# Designing an antibody Fv against endoribonuclease YoeB

The target is endoribonuclease YoeB from Lachnospiraceae: MRNLMWQSDAWQEYLEFQSNKTMLKRINLLLKDVMRNGYDASYGKVELLKGDFTGYASIRIDQKNRIIFEADESMVVVIQCGNHYKDH

The starting heavy and light chains, each numbered sequentially, are: VH: EVQLVESGGGLVRPGRSLRLSCTVSGFDFSYNHMSWVRQAPGKGLEWISFIRTKMRGGTKEYAASVKGRFTISRDDSKNIAYLQMNSLKTEDTAVYYCTRRLLKIGEEGGESLLDVWGQGTTVTVSS VL: DIQMTQSPSSLSASVGDRVTITCRTSQDISTRLAWYQQKPGKAPKLLIFDASSLQTGVPSRFSGSGSGTVFTLTISSLQPEDFAAYYCQQSRGNTLTFGQGTRLEIK

Folding the sequences together gives this model.
């Protein structure tokens, strides 16, 4: 299972979900899956970003919210956790 | 406390070389992209280079004005970013800022931002 | 490369004034535009990203708007500490470009 690292802005976005039990449960489930499986995570359907953002991936939390991350064999780095401006 | 401290500036003759260093503290350097921006006396800002993290392959980008003459690099074990400047010209005279490159991804794509800046180091290229 | 043109190049204003600075781009960059403030002798400071999102710690009198090729920075009630140079930056892609800057002076 990979270690999990948060960029500071992503951590602040994650904290905004603490009062929403359903959403927090979903986010934690998705993060656990990514920590185990990296880009092969299946619960939220990993979407690989393209172009200038190749190497980053998106997982859907709900219609408007995403987790944006990168991963290798030992680490998951979360760069965003919440509302997105673009689908891929 | 987050700090970026540039060093290595000075007076050099055209055609010579100079290496700038950026010493980083207060955040995990190895997981952050780094950039250099310069500002000629009385002029605006010019982005000149950035280097990605090792996780993103350590890849580099350059502005056309310095491509082929300048090389950005990083030493994650020392928390230092470097700018090797070769074949210096008088038009390279500027304050050189080290910056942290922050990526934000949104609905219509992503953006690169420069969210942390050092105080700069002055390079003067004069015959 | 994407060219960035700011207007005006300089302006004078009084404390309490509403000030608007415009940035025009040579290509559609959607909302991928940032604004920076640089006080004399200091490094630039990020104010706004994604055209309209305020960076943490930036006073609410600063606001940004625009999309595509025309963007504005507005200071709703000018304060003495706001006299500085302001730069727009397109942030799309692997290269970055800045506008030429706008110098805001006290009158």
């Amino acid at each position: 299972m990979r270690n999990l690292m948060w960029q500071s802005d992503a951590w602040q976005e994650y904290l905004e979900f603490q009062s929403n039990k359903t959403m927090l449960k979903r986010i934690n489930l998705l993060l656990k899956d990514v920590m185990r499986n990296g880009y092969d995570a299946s619960y939220g359907k990993v979407e690989l970003l393209k172009g200038d953002f190749t190497g980053y991936a998106s997982i859907r939390i709900d219609q408007k919210n995403r987790i944006i991350f990168e991963a290798d064999e030992s680490m998951v780095v979360v760069i965003q956790c919440g509302n997105h401006y673009k689908d891929h | 406390e987050v700090q970026l401290v540039e060093s290595g500036g000075g007076l050099v003759r055209p055609g010579r070389s100079l290496r700038l260093s950026c010493t980083v503290s207060g955040f995990d350097f190895s997981y952050n992209h780094m950039s250099w921006v310069r500002q000629a006396p009385g002029k605006g800002l010019e982005w000149i280079s950035f280097i990605r993290t090792k996780m993103r392959g350590g890849t580099k980008e350059y502005a056309a004005s310095v491509k082929g003459r300048f090389t950005i690099s990083r030493d994650d074990s020392k928390n230092i970013a470097y700018l090797q400047m070769n074949s210096l010209k008088t038009e390279d005279t500027a304050v050189y800022y080290c910056t942290r490159r922050l990526l934000k991804i949104g609905e219509e794509g992503g953006e690169s931002l420069l969210d942390v800046w050092g105080q700069g180091t002055t390079v003067t290229v004069s015959s | 490369d994407i060219q960035m043109t700011q207007s005006p190049s300089s302006l004078s204003a009084s404390v309490g004034d509403r000030v608007t600075i415009t940035c025009r781009t040579s290509q559609d960059i959607s909302t991928r535009l940032a604004w920076y403030q640089q006080k004399p002798g200091k490094a630039p400071k990020l104010l706004i990203f994604d055209a309209s999102s305020l960076q943490t710690g930036v006073p609410s009198r600063f606001s940004g708007s625009g999309s595509g090729t025309v963007f504005t920075l507005t200071i709703s009630s000018l304060q003495p500490e706001d006299f500085a140079a302001y730069y727009c930056q397109q942030s799309r892609g692997n290269t970055l470009t800045f506008g030429q800057g706008t110098r805001l002076e006290i009158k």

All structures and binding effects described here are computed predictions, not measurements.

## Step 1: Heavy D28S/G110K/E111D

Heavy D28, in CDR-H1, rests against target M5, while G110 and E111 in CDR-H3 graze target F53. Mutating them together is expected to hurt binding.

Heavy S28 keeps the M5 contact and K110 leans on F53, but the antibody shifts. Although CDR-H3 gains contacts with target Q7, heavy H33 loses its hydrogen bond to target Y56, and heavy I105 leaves target L49 and I68. These losses probably outweigh the gains.

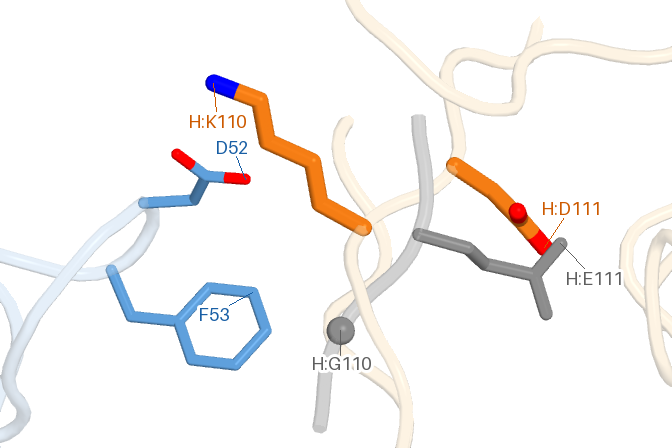
Heavy G110K/E111D near target D52 and F53, with old side chains in gray, new ones in orange and target residues in blue. Each close-up shows one of several predicted models, with close polar atoms joined by dashes; the description keeps to bonds found in a majority of the models.

## Step 2: Heavy R56A/E108K/G109S/L113V

Heavy R56, in CDR-H2, forms a salt bridge with target E70, hydrogen-bonds to the backbone of target T54 and G55, and lies against G55 and Y56. The other three residues, in CDR-H3, make no lasting contact. This set is expected to hurt badly.

No reliable binding mode emerges. Alanine has neither the charge nor the reach of arginine, making R56A the likeliest cause, although the CDR-H3 mutations could also disturb their loop.

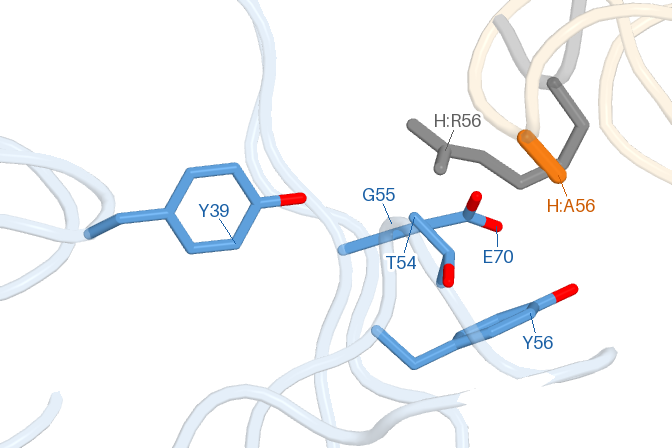
Heavy R56A beside target T54, G55, Y56 and E70.

## Step 3: Heavy D28Y/R56K

This pair replaces the aspartate touching target M5 and the arginine paired with target E70. The result is expected to hurt.

Heavy Y28 still meets M5. Heavy K56 preserves the salt bridge and the hydrogen bond to target G55, but not the one to T54. Lysine may be a poor substitute for arginine's broad hydrogen-bonding group, though the bulky tyrosine could share the blame.

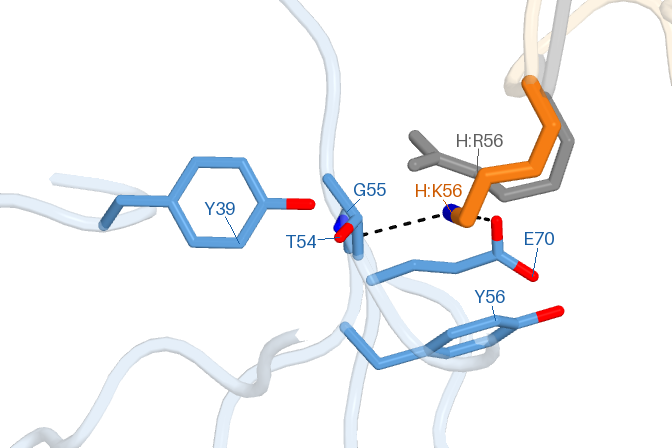
Heavy R56K with target T54, G55, Y56 and E70.

## Step 4: Heavy E108D/E111Q and light N94S

Heavy E108 has no steady partner, and E111 only brushes target F53. Light N94, in CDR-L3, touches and hydrogen-bonds to target D52. The combination is expected to help and becomes the current lead.

Light S94 makes a backbone hydrogen bond to D52, while the heavy positions remain peripheral. The contacts do not clearly explain the gain, though E111Q removes a negative charge near a target loop that is itself acidic.

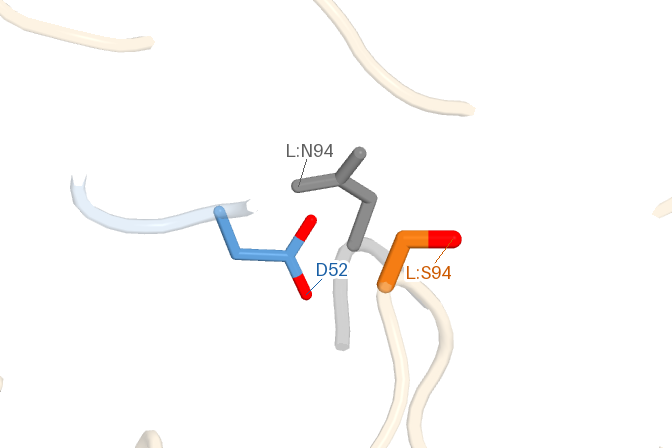
Light N94S next to target D52.

## Step 5: Heavy R56K/G106N/E107G and light G93K

In the current lead, heavy R56 pairs with target E70. Heavy G106 skims target H84 and Y85, heavy E107 skims H84 and K86, and light G93 just reaches target D52. These mutations are expected to hurt considerably.

Heavy K56 keeps the salt bridge and N106 settles against H84, but light K93 forms no salt bridge with D52. Heavy I105 loses target Y56. The contact changes are modest for so large a setback; replacing two glycines may strain the loops.

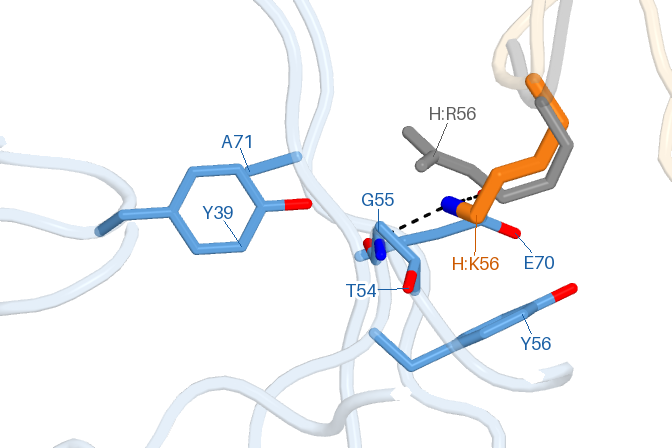
Heavy R56K among target G55, Y56, E70 and A71.

## Step 6: Heavy Y31K/R52L/T53D

Heavy Y31, in CDR-H1, covers the target strand residues M5, M75 and V77 and makes a backbone hydrogen bond to Q7. In CDR-H2, heavy R52 lies at the edge of target D52, and T53 has no steady contact. The change is expected to hurt severely.

The complex can no longer be modelled with confidence. Plausibly, lysine suits the hydrophobic patch poorly, and the CDR-H2 mutations make that loop less attractive to an acidic surface.

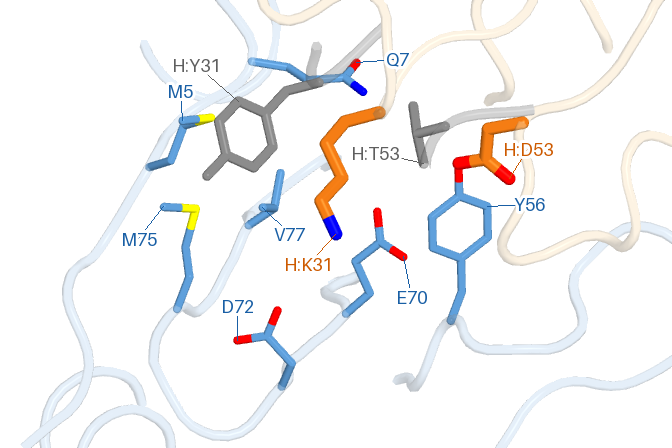
Heavy Y31K/T53D facing target M5, Q7, E70, M75 and V77.

## Step 7: Heavy T53I/E107S

Heavy T53 makes no lasting contact, and heavy E107 only grazes target H84 and K86. Changing the pair is expected to hurt greatly.

The antibody finds no convincing placement, which these faint contacts cannot explain. Both variants at heavy position 53 share this outcome, so the threonine may support CDR-H2, although neither mutation is tested alone.

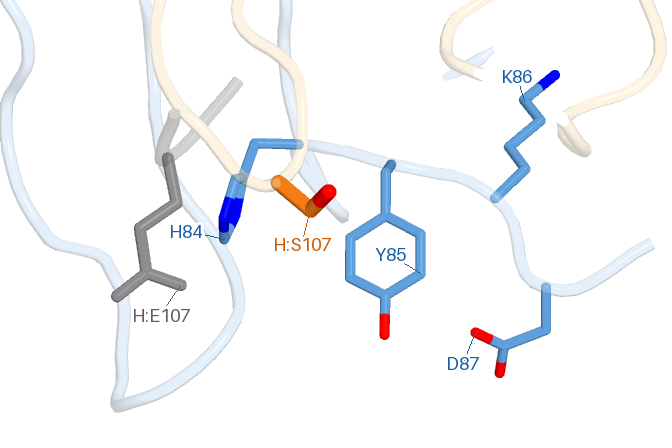
Heavy E107S near target H84, Y85 and K86.

## Step 8: Heavy L103V/E107G

Heavy L103, in CDR-H3, sits against the target aromatics F53 and Y56, while heavy E107 lies at the fringe of target H84 and K86. Together these mutations are expected to help, and the variant takes over as the current lead.

Heavy V103 retains both aromatic contacts, G107 brushes target Y85, and heavy I105 loses target Y56. No new interaction accounts for the gain; a smaller side chain and a more flexible backbone may let the loop settle better. E107G also appears in step 5, so it does not guarantee improvement.

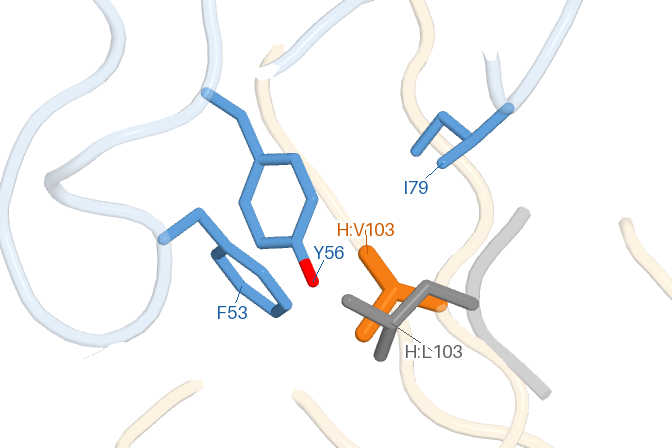
Heavy L103V with target F53, Y56 and I79.

## Step 9: Heavy N32D/V103I/G107R/G110P

Heavy V103 contacts target F53 and Y56. Heavy N32, G107 and G110 lightly touch target Q7, Y85 and F53, respectively. This set is expected to hurt a great deal.

Heavy I103 keeps only Y56, while P110 meets F53 and heavy K104 gains a salt bridge to target E13. In CDR-H1, D32 loses Q7, D28 leaves target M5, and Y31 loses its backbone bond to Q7. That loop's loosened grip, perhaps with a stiffer CDR-H3, may explain the decline.

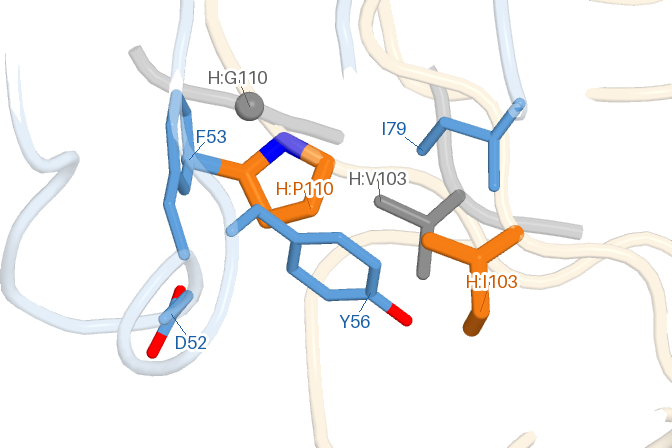
Heavy V103I/G110P beside target F53 and Y56.

## Step 10: Heavy L102K/V103Y and light S53T/R92T

Heavy L102 just reaches D9 on a target helix, and heavy V103 rests on target F53 and Y56. Neither light residue has a steady contact. The mutations are expected to help, giving a new current lead.

Heavy K102 forms a salt bridge with D9, as heavy K104 does, and hydrogen-bonds to target Q7. Heavy Y103 keeps the aromatic contacts and hydrogen-bonds to both the side chain and backbone of target D52. Light T53 grazes target K86, and T92 has no partner. Contacts with target M75 and the light S94 bond to D52 disappear. The new polar interactions probably more than compensate, though no single mutation can be credited.

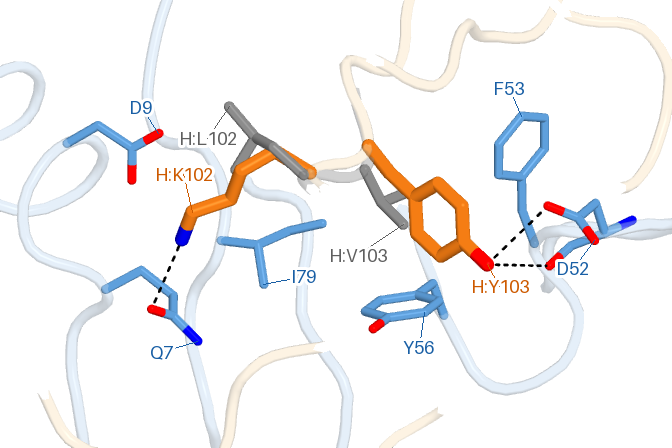
Heavy L102K/V103Y with target Q7, D9, D52, F53 and Y56.

## Step 11: Heavy D28S/H33S

In CDR-H1, heavy D28 touches target M5 and H33 hydrogen-bonds to target Y56. Substituting serine for both is expected to hurt sharply.

Heavy S28 hardly reaches M5, S33 loses its partner, and heavy Y103 loses its hydrogen bonds to target D52. Renewed contact with target M75 does not make up for this. Serine is probably too short to replace the histidine, whose bond to Y56 also disappears in step 1.

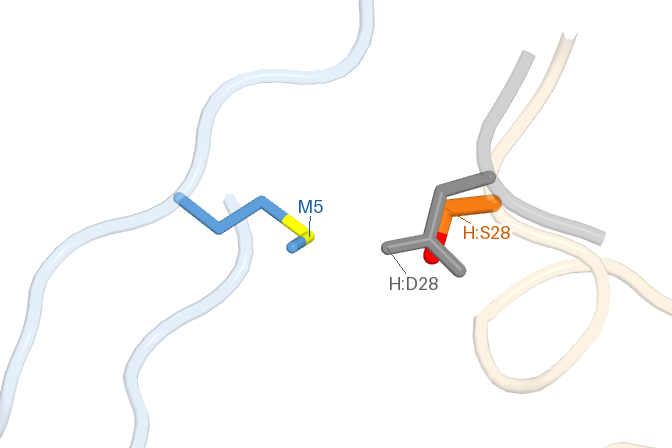
Heavy D28S beside target M5.

## Step 12: Heavy Y103V/G106D

Heavy Y103 hydrogen-bonds to target D52 and contacts F53 and Y56, while heavy G106 skims target H84 and Y85. The pair is expected to make little difference, and the current lead stays.

Heavy V103 holds both aromatics but releases D52, and D106 only brushes Y85. The salt bridges from heavy R52 to target D52 and from light D50 to target K86 vanish, while light S94 regains its bond to D52 and heavy M55 regains target M75. These changes may offset one another, and the tyrosine's hydrogen bonds appear dispensable here.

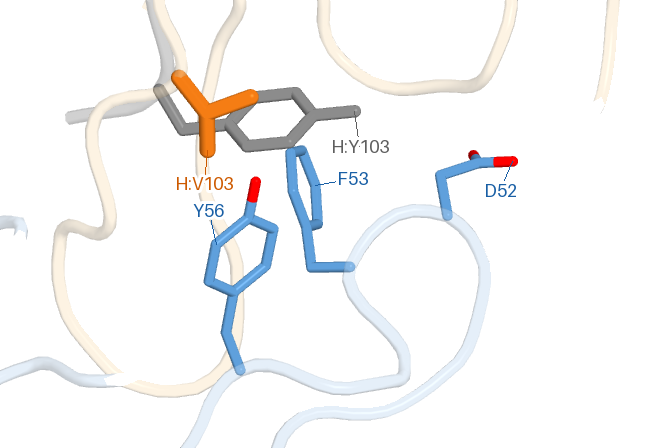
Heavy Y103V near target D52, F53 and Y56.

## Step 13: Heavy R52S/R56N/I105M

Heavy R52 and R56 form salt bridges with target D52 and E70, respectively. Heavy I105 nestles among target L49, F53, I68 and Q80, with a backbone hydrogen bond to Q80. Replacing all three is expected to hurt substantially.

Both salt bridges disappear, leaving heavy N56 with a hydrogen bond to the target T54 backbone, and heavy Y103 loses D52. Heavy M105 preserves most of the isoleucine's contacts, so the loss of positive charge is the likelier cause.

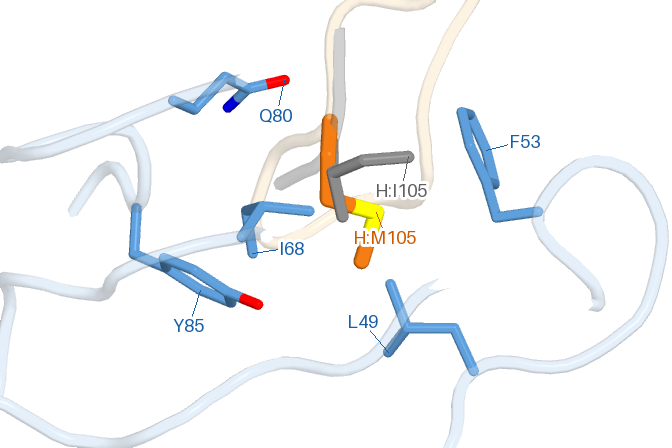
Heavy I105M among target L49, F53, I68 and Q80.

## Step 14: Heavy D28R/Y31T/G109N and light G93Y

Heavy D28 and Y31 both touch target M5, and Y31 also contacts V77 and makes a backbone bond to Q7. Heavy G109 grazes target F53, and light G93 grazes target D52. This combination is expected to hurt.

Heavy R28 and T31 keep M5, but the V77 and Q7 interactions go. Heavy N109 has no steady contact, light Y93 adds little, and heavy Y103 loses its bond to the D52 side chain. Threonine probably covers too little of the hydrophobic patch.

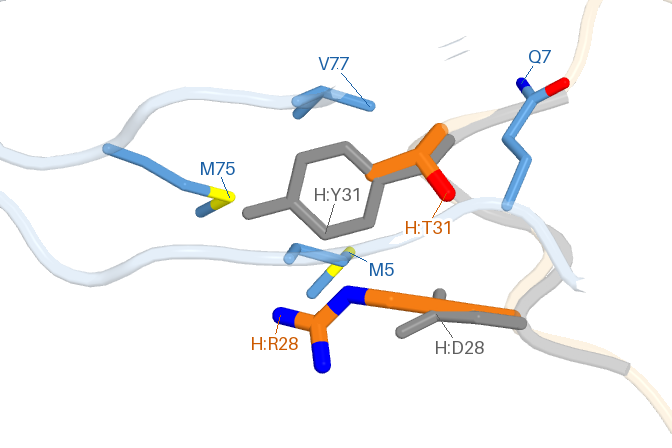
Heavy D28R/Y31T against target M5, Q7, M75 and V77.

## Step 15: Heavy M55N/Y103V/K104T

Heavy M55, in CDR-H2, lies across target E70, A71, D72 and V77. Heavy Y103 engages target D52, F53 and Y56, and heavy K104 pairs with target D9. These mutations are expected to hurt markedly.

No dependable complex is predicted. Because Y103V is tolerated in step 12, suspicion falls on the loss of methionine's nonpolar surface, lysine's charge, or both.

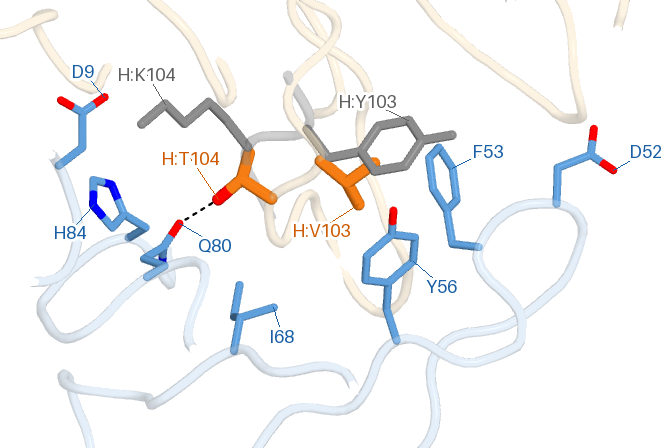
Heavy Y103V/K104T with target D9, D52, F53 and Y56.

## What the target wants from a binder

The best design is the lead from step 10, which carries heavy L102K/L103Y/E107G/E108D/E111Q and light S53T/R92T/N94S. It is predicted to bind far better than the starting antibody, through a confidently modelled interface.

Its sequences are: VH: EVQLVESGGGLVRPGRSLRLSCTVSGFDFSYNHMSWVRQAPGKGLEWISFIRTKMRGGTKEYAASVKGRFTISRDDSKNIAYLQMNSLKTEDTAVYYCTRRKYKIGGDGGQSLLDVWGQGTTVTVSS VL: DIQMTQSPSSLSASVGDRVTITCRTSQDISTRLAWYQQKPGKAPKLLIFDASTLQTGVPSRFSGSGSGTVFTLTISSLQPEDFAAYYCQQSTGSTLTFGQGTRLEIK

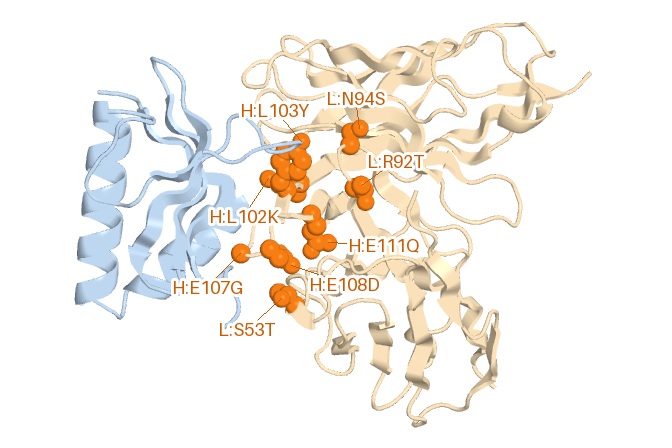
The final complex, with the target in pale blue, the antibody in pale orange and side chains that differ from the start as orange spheres.

The predictions favor positive side chains opposite the target's acidic residues: lysines at heavy 102 and 104 for D9, and arginines at heavy 52 and 56 for D52 and E70. At the edge of the site, light D50 and S52 supply a salt bridge and hydrogen bonds to target K86.

They also favor good coverage of the hydrophobic surfaces. Heavy Y31 spans target M5 and V77, heavy M55 adjoins V77, and heavy I105 fits among target L49, F53 and I68 while its backbone bonds to Q80. Heavy 103 needs nonpolar surface against target F53 and Y56, which either tyrosine or valine can provide. Heavy H33 adds a hydrogen bond to Y56.

The predictions argue against replacing heavy R56, even with lysine, and against small polar residues at heavy 31, 33, 55 or 104. Heavy D28 and T53 also seem best left alone, despite their limited contact with the target. Since every step combines mutations, these preferences for individual positions remain inferences.